The binder covers a patch on the target where two helices and the loops beside them meet. It offers a mix of chemistry: an exposed tryptophan, acidic and basic side chains close together, and a small greasy area at the edge. The target is a putative helix-turn-helix regulatory protein from Gammaproteobacteria, and the sequence here may be just one of its domains. The binder is a nanobody. Every structure and every binding effect described here is computed, not measured in a lab.

Target sequence: MSLNSQDWHRADIRVALEKRGTNLRTLSVKAGLAADTLRNALIRPWPKGEKIIAQAIGVEPAVIWPSRYSKQ

Starting nanobody: QVQLQESGGGLVQAGGSLRLSCAASGRTSSIFIMGWFRQAPGKEREFVATILWSRGSAYYTDSVKGRFTISRDNAKNTVYLQMNSLKPDDTAVYYCAAVIFYKDSSGRTEAEQYWGQGTQVTVSS

Modelled complex:
């Protein structure tokens, strides 16, 4: 089996949030952002948005986006 | 309460292989993620690999991709890390980590993070 891409597929991120009883839209609103704004963290590097999502899932951002946090 | 027990560490020559194991015990009813981090002396802990429990999706940091393979055994609540083509730079204490979801007394789903005590991997040149 070939190795997958470095960063979590967006489907895995959405499933993780669902298992936590939330979603990107709900988290965006709770953070004082326009609805579904956190979707932008799935598209491009955005440390603040990444932290919000990762904290909701219960992991460090580097677990979800290794390519964005790969320096030692 | 969940306990994580790592095993499989040791001393190996460069180019060699090791297989790490981590067994979860206790209240393991809703494991969501298990994975591995490592910390070399004088450096911050870094992510190595993780596996999403339900679908088995595996994710790796760049420096180990193609050399390390994470896998799981759902029945034993155990995660494995097969480490091939080891390099001296892979020398570190390897920590198993898990995220468990549970419902608290108010019925809300909470996440709880657990860490093992670590196992030493030393790769000599």

Residues are numbered straight along each chain, not by an antibody scheme. In the starting model, the nanobody's Ile33 and Leu52 pack against the target's Trp8. Tyr59 reaches Asp7, Trp8, His9 and Asp12, and Ser57 hydrogen-bonds to Asp12. Phe32 lies on Ala16 and Lys19, while Phe101 covers Lys19 and Arg20. Two framework residues, Phe37 and Phe47, sit on the greasy edge at Val63. Each candidate below changes the current lead, which starts as this design.

## A58E + A111P

What happens when Ala58 in CDR2 becomes glutamate and Ala111 in CDR3 becomes proline? The pair is expected to help, and it becomes the current lead. Ala111 touches only the target's Arg20, whereas Pro111 also reaches Ile57 and Gly58. Nearby, the binder's Glu110 gains a salt bridge with Arg20. Position 58 has no steady contact before or after, so the visible gains are all in CDR3. Still, the two changes are never separated, and the credit stays shared.

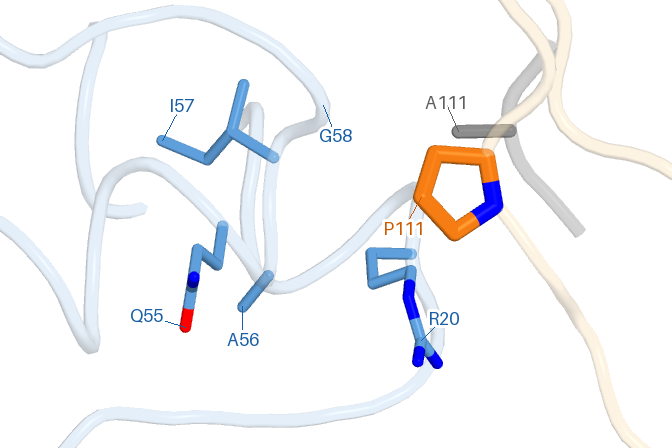
A111P, with the old side chain in gray, the new one in orange and target residues Arg20, Gln55, Ala56, Ile57 and Gly58 in blue. Dashes in these pictures mark polar contacts in a single prediction; the text counts only contacts that most of the models share.

## I33V + S57R

Can CDR1 take a slightly smaller valine at position 33 while CDR2 takes a long arginine at 57? Together these changes are expected to hurt badly, so the lead stands. In the lead, Ile33 packs on the target's Trp8 and Ser57 hydrogen-bonds to Asp12. The model finds no dependable placement for the new candidate, so neither replacement has contacts to read. Arginine's bulk in serine's place may be part of the problem, but the pair can't be untangled.

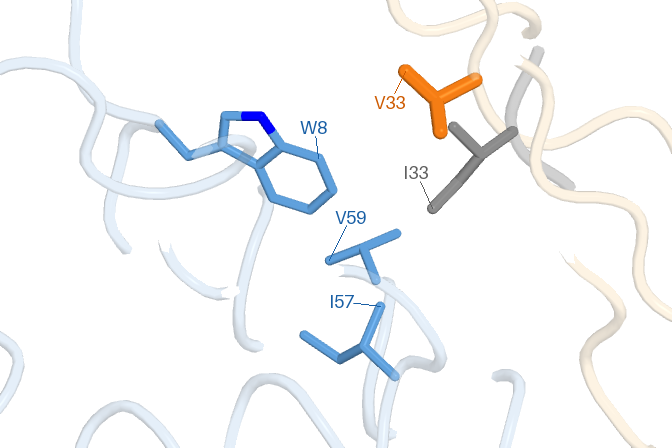
I33V beside target residues Trp8, Ile57 and Val59.

## T109V

Does Thr109 in CDR3 need its hydroxyl group? Swapping it for valine is expected to make no real difference, and the lead is kept as it is. Thr109 packs on the target's Arg20 and hydrogen-bonds to it through its own backbone. Val109 does both as well. Since the side chain isn't making that hydrogen bond, a similarly sized, nonpolar replacement probably costs little.

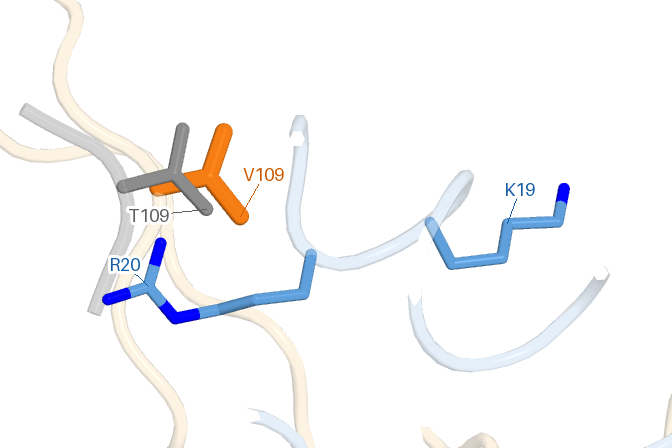
T109V beside target residues Lys19 and Arg20.

## I33A + Y59V + F101G

How much side chain can the binder give up at once, with alanine at 33, valine at 59 and glycine at 101? This candidate is expected to hurt badly, and the lead doesn't change. Three contact residues shrink together. Ile33 packs on Trp8; Tyr59 packs on Asp7, Trp8 and Asp12, with hydrogen bonds to Asp12 and the backbone of His9; Phe101 covers Lys19, Arg20 and Ile57. No trustworthy pose replaces them. Losing so much contact surface is a likely reason, though the share owed to each change is unknown.

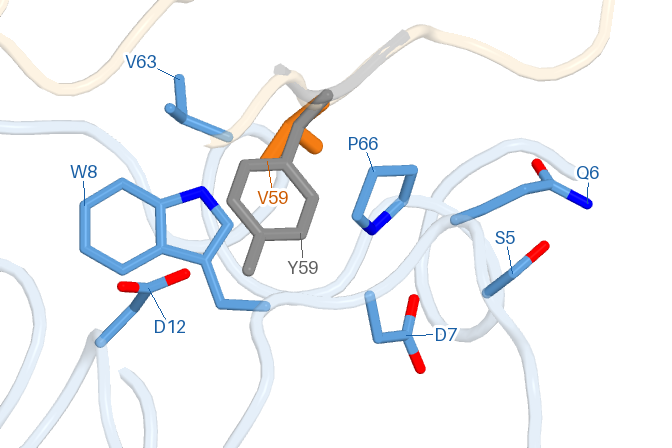
Y59V, laid onto the earlier design's pose, with target residues including Trp8, Asp12, Val63 and Pro66.

## I33Y

Would a larger, aromatic side chain at position 33 suit the area around Trp8? Tyrosine alone is expected to hurt, so Ile33 stays. The new Tyr33 packs on the target's Val59 instead of Trp8. Phe32 picks up a contact with Trp8, but Phe47 lets go of Val63 and Gln113 loses its hydrogen bond to the backbone of Gly58. Tyrosine's extra size probably forces its neighbors to resettle, at a net cost.

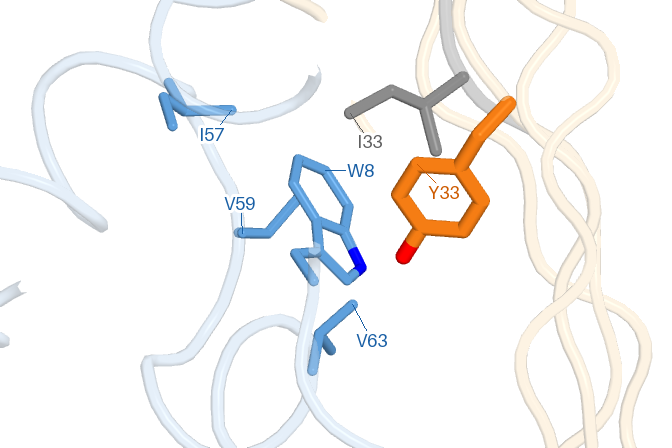
I33Y beside target residues Trp8, Ile57, Val59 and Val63.

## F32E + R55Q + Y59N

What if three contact residues become glutamate at 32, glutamine at 55 and asparagine at 59? The combination is expected to hurt badly, and the lead carries on unchanged. Phe32 packs on Ala16 and Lys19, Arg55 forms a salt bridge with Asp12, and Tyr59 spans Asp7 to Asp12. With the changes, the model can't settle on a reliable arrangement. One plausible cost is charge: glutamine can't replace arginine's salt bridge. The result still belongs to all three changes together.

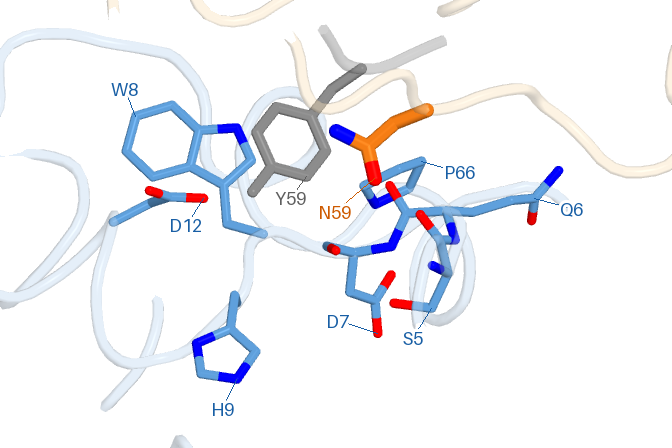
Y59N beside target residues including Asp7, Trp8, His9 and Asp12.

## F32W + S57F + F101W

Is there room for more aromatic bulk, with tryptophan at 32 and 101 and phenylalanine at 57? This candidate is expected to hurt badly, leaving the lead in place. Phe32 and Phe101 already lie against Lys19, with Phe101 also touching Arg20 and Ile57, while the much smaller Ser57 hydrogen-bonds to Asp12. No convincing pose emerges for the larger trio. Crowding is a fair guess, since every new side chain is bigger, but nothing here shows which one matters most.

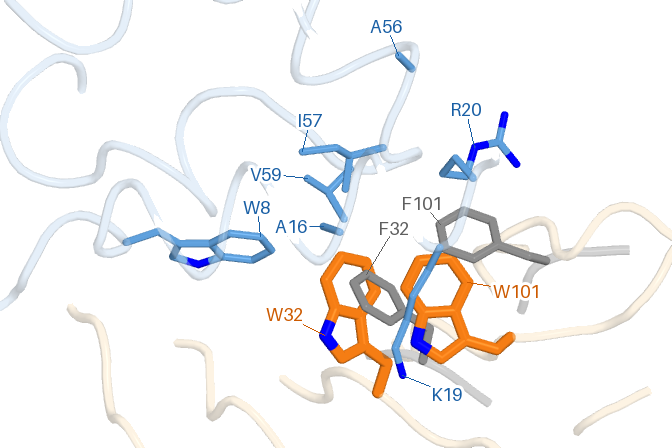
F32W and F101W beside target residues including Trp8, Ala16, Lys19, Arg20 and Ile57.

## R55T + P111G

Can the binder do with less at Arg55 in CDR2 and Pro111 in CDR3? Threonine and glycine together are expected to hurt, so both original residues remain. Thr55 only grazes Asp12 and Val15, and the salt bridge to Asp12 is gone. Gly111 keeps a faint touch on Arg20 but loses Ile57 and Gly58. The damage spreads: Glu110 drops its salt bridge with Arg20, Phe101 leaves Ile57, and Gln113 loses its hydrogen bond to Gly58. Smaller, uncharged side chains probably leave too little to hold on with, though the blame is shared.

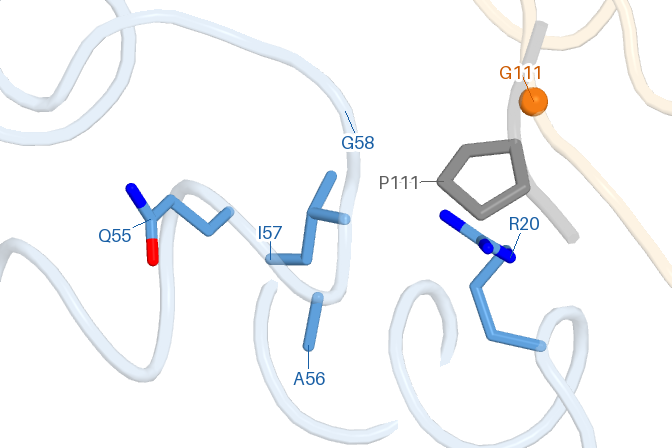
P111G beside target residues Arg20, Gln55, Ala56, Ile57 and Gly58.

## S57K + F101W

Could a positive lysine at 57 make use of the target's Asp12 while tryptophan widens the contact at 101? The pair is expected to hurt badly, and the lead holds. Ser57 hydrogen-bonds to Asp12, and Phe101 packs on Lys19, Arg20 and Ile57. Nothing dependable can be read for either replacement. Opposite charges should attract, so charge alone doesn't account for the result. The contacts don't settle the matter.

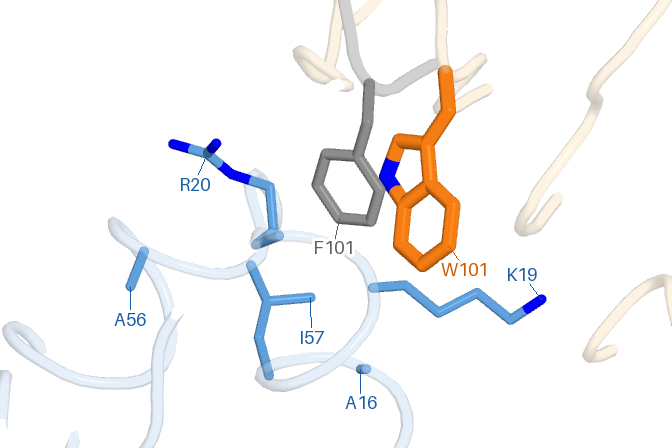
F101W beside target residues Ala16, Lys19, Arg20, Ala56 and Ile57.

## T50R + E110S

What follows from adding a positive charge at 50 in CDR2 and removing a negative one at 110 in CDR3? Both changes together are expected to hurt badly, so neither is kept. Thr50 makes only light contact with Trp8 and Val63, while Glu110 has its salt bridge with Arg20. The altered candidate has no clear pose. Serine carries no charge to pair with Arg20, which may explain part of the loss, but the arginine at 50 could matter just as much.

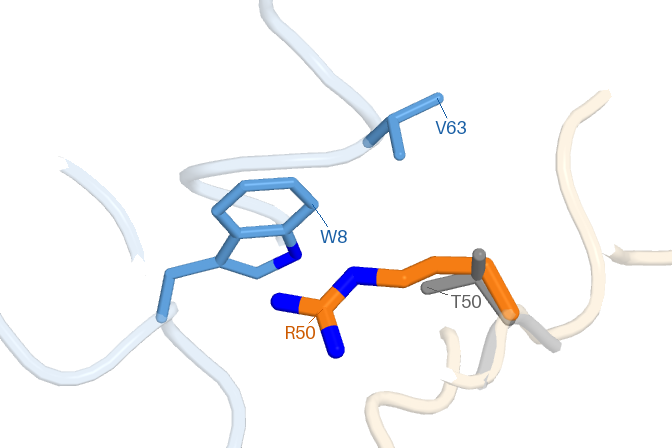
T50R, laid onto the earlier design's pose, with target residues Trp8 and Val63.

## S57D

Does Ser57 tolerate a small acidic replacement? Aspartate, tested alone, is expected to hurt badly, and serine keeps its place in the lead. Ser57 hydrogen-bonds to the target's Asp12. With Asp57 the model offers no reliable contacts. The likely trouble is two negative side chains brought close together. Here, unlike in the earlier candidates that alter position 57, the result belongs to this position alone.

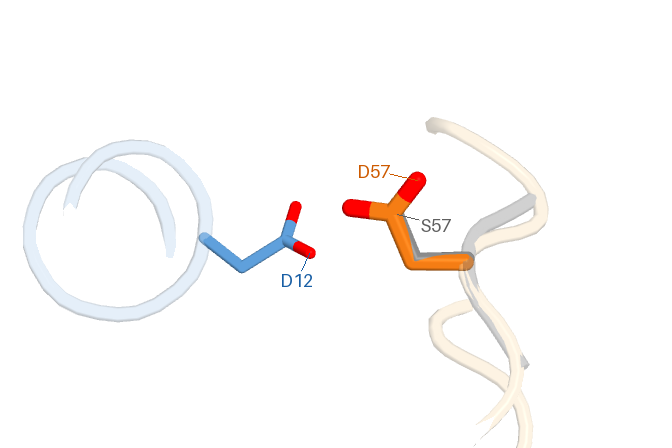
S57D, laid onto the earlier design's pose, with target residue Asp12.

## S54R

Ser54 in CDR2 does little more than graze Val15; can a long, positive arginine find more to do? It is expected to hurt, so Ser54 remains. Arg54 ends up near the target's Lys19, which is also positive. Neighboring Arg55 gains a contact with Val15, but this doesn't make up for the change. Repulsion between like charges is the probable cause.

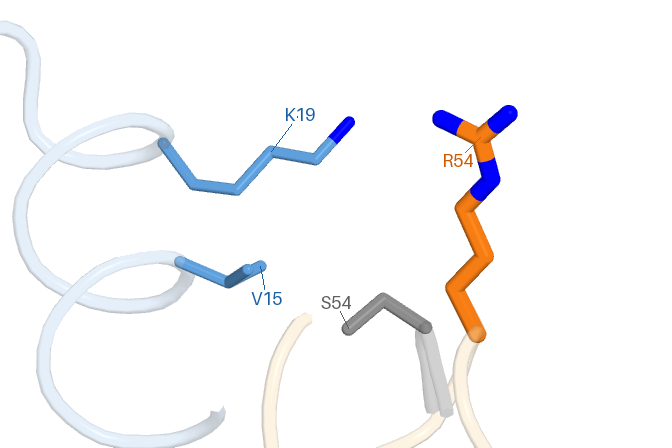
S54R beside target residues Val15 and Lys19.

## S54D + T109V + Q113R

What do an acidic residue at 54, valine at 109 and a basic residue at 113 do together? The trio is expected to help, and it becomes the current lead. Asp54 forms a salt bridge with Lys19. Arg113 keeps the hydrogen bond to the backbone of Gly58 that Gln113 made, and adds a salt bridge with Glu60. Val109 holds Arg20 just as Thr109 did, and made no real difference alone. Arg55 gains Val15, while Tyr59 loses its packing on Asp12 and Phe101 its contact with Ile57. The new opposite-charge pairs probably outweigh those losses, but the shares of Asp54 and Arg113 aren't separated.

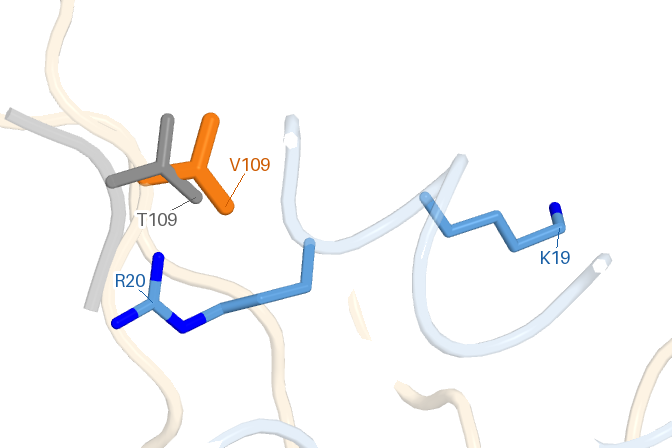
T109V, as part of the triple change, beside target residues Lys19 and Arg20.

## I33L

Does it matter how the greasy side chain at position 33 is shaped? Leucine, the same size as isoleucine but branched differently, is expected to help, and it joins the current lead. Leu33 still packs on Trp8. Around it, Phe32 also reaches Trp8 and Phe101 reaches Ala16, while Thr50 loses Val63. Leucine's shape probably lets the neighboring aromatics settle better without giving up the contact with Trp8.

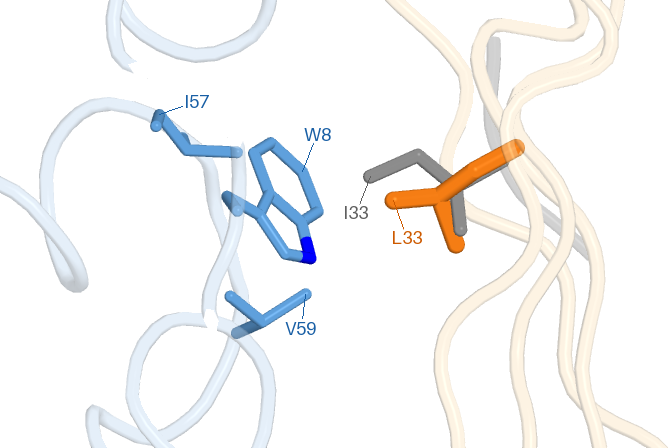
I33L beside target residues Trp8, Ile57 and Val59.

## S30D

Can a negative charge at position 30 in CDR1 influence binding from a distance? Aspartate is expected to leave things about the same, so Ser30 stays. Neither residue has a steady contact with the target, which probably explains why so little changes.

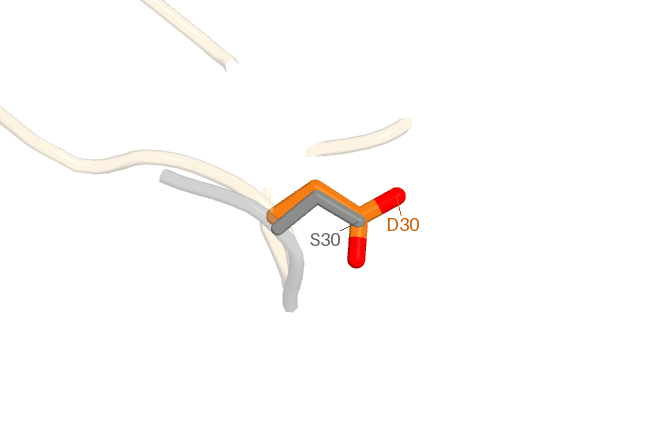
S30D, with no target residue close enough to be drawn.

## D54R

With the rest of the interface now different, how does arginine fare in place of Asp54? The change is expected to hurt, and Asp54 is retained. Its salt bridge with Lys19 gives way to two positive side chains near each other. Thr50 regains Val63 and Asp62 touches Ser70, but neither compensates. As with the earlier arginine here, like charges are the likely problem.

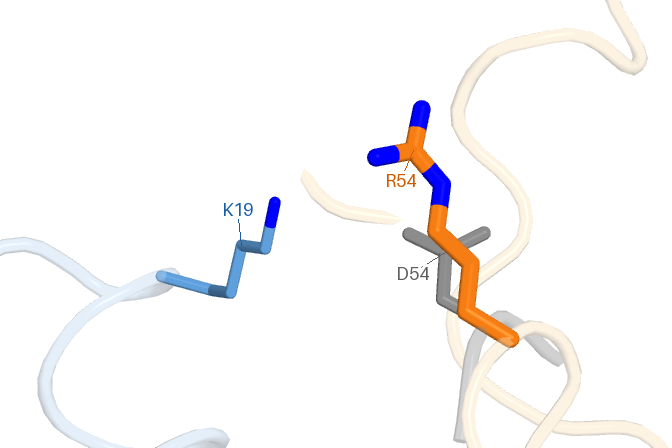
D54R beside target residue Lys19.

## The final design

The best design is therefore the lead that took on I33L. It differs from the start by I33L, S54D, A58E, T109V, A111P and Q113R, and is expected to bind far better, though its modelled interface earns only moderate confidence.

Final nanobody: QVQLQESGGGLVQAGGSLRLSCAASGRTSSIFLMGWFRQAPGKEREFVATILWDRGSEYYTDSVKGRFTISRDNAKNTVYLQMNSLKPDDTAVYYCAAVIFYKDSSGRVEPERYWGQGTQVTVSS

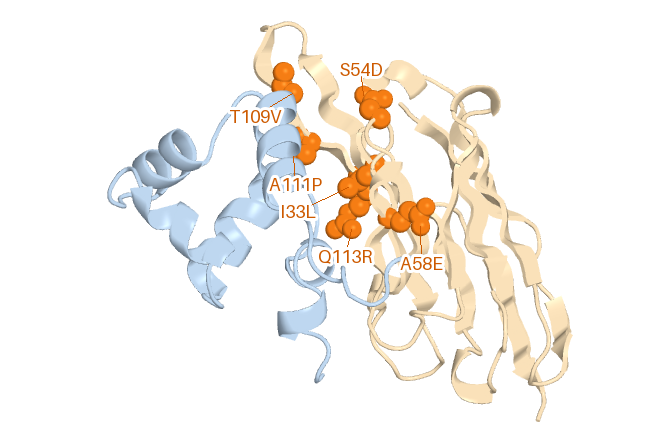
The whole final complex, with the target in pale blue, the binder in pale orange and the side chains that differ from the start as orange spheres.

## What this target wants from a binder

Around Trp8 and Asp12, the predictions favor a snug greasy residue at 33, with leucine ahead of isoleucine and tyrosine too large. Position 57 favors small, polar serine: aspartate fails alone, and every larger replacement fails in company. Tyr59 and Arg55 look valuable for their contacts with Asp12, but their replacements were only tested alongside other changes.

Near Lys19, position 54 should avoid positive charge. Arginine is expected to hurt there in two different leads, while aspartate appears in a successful trio. Phe32 and Phe101 cover the same region, and no combination that replaces either one succeeds.

Toward Arg20, the predictions favor Glu110 for its charge and Pro111 for its reach, again with shared credit. Position 109 accepts threonine or valine, since its backbone makes the hydrogen bond. Arg113 is a reasonable partner for Glu60. Phe37 and Phe47 cover the greasy edge at Val63 but were never varied, so their importance is only inferred. The broad advice is to match charges across the interface, keep the aromatic contacts, and avoid bulk where a small residue already fits.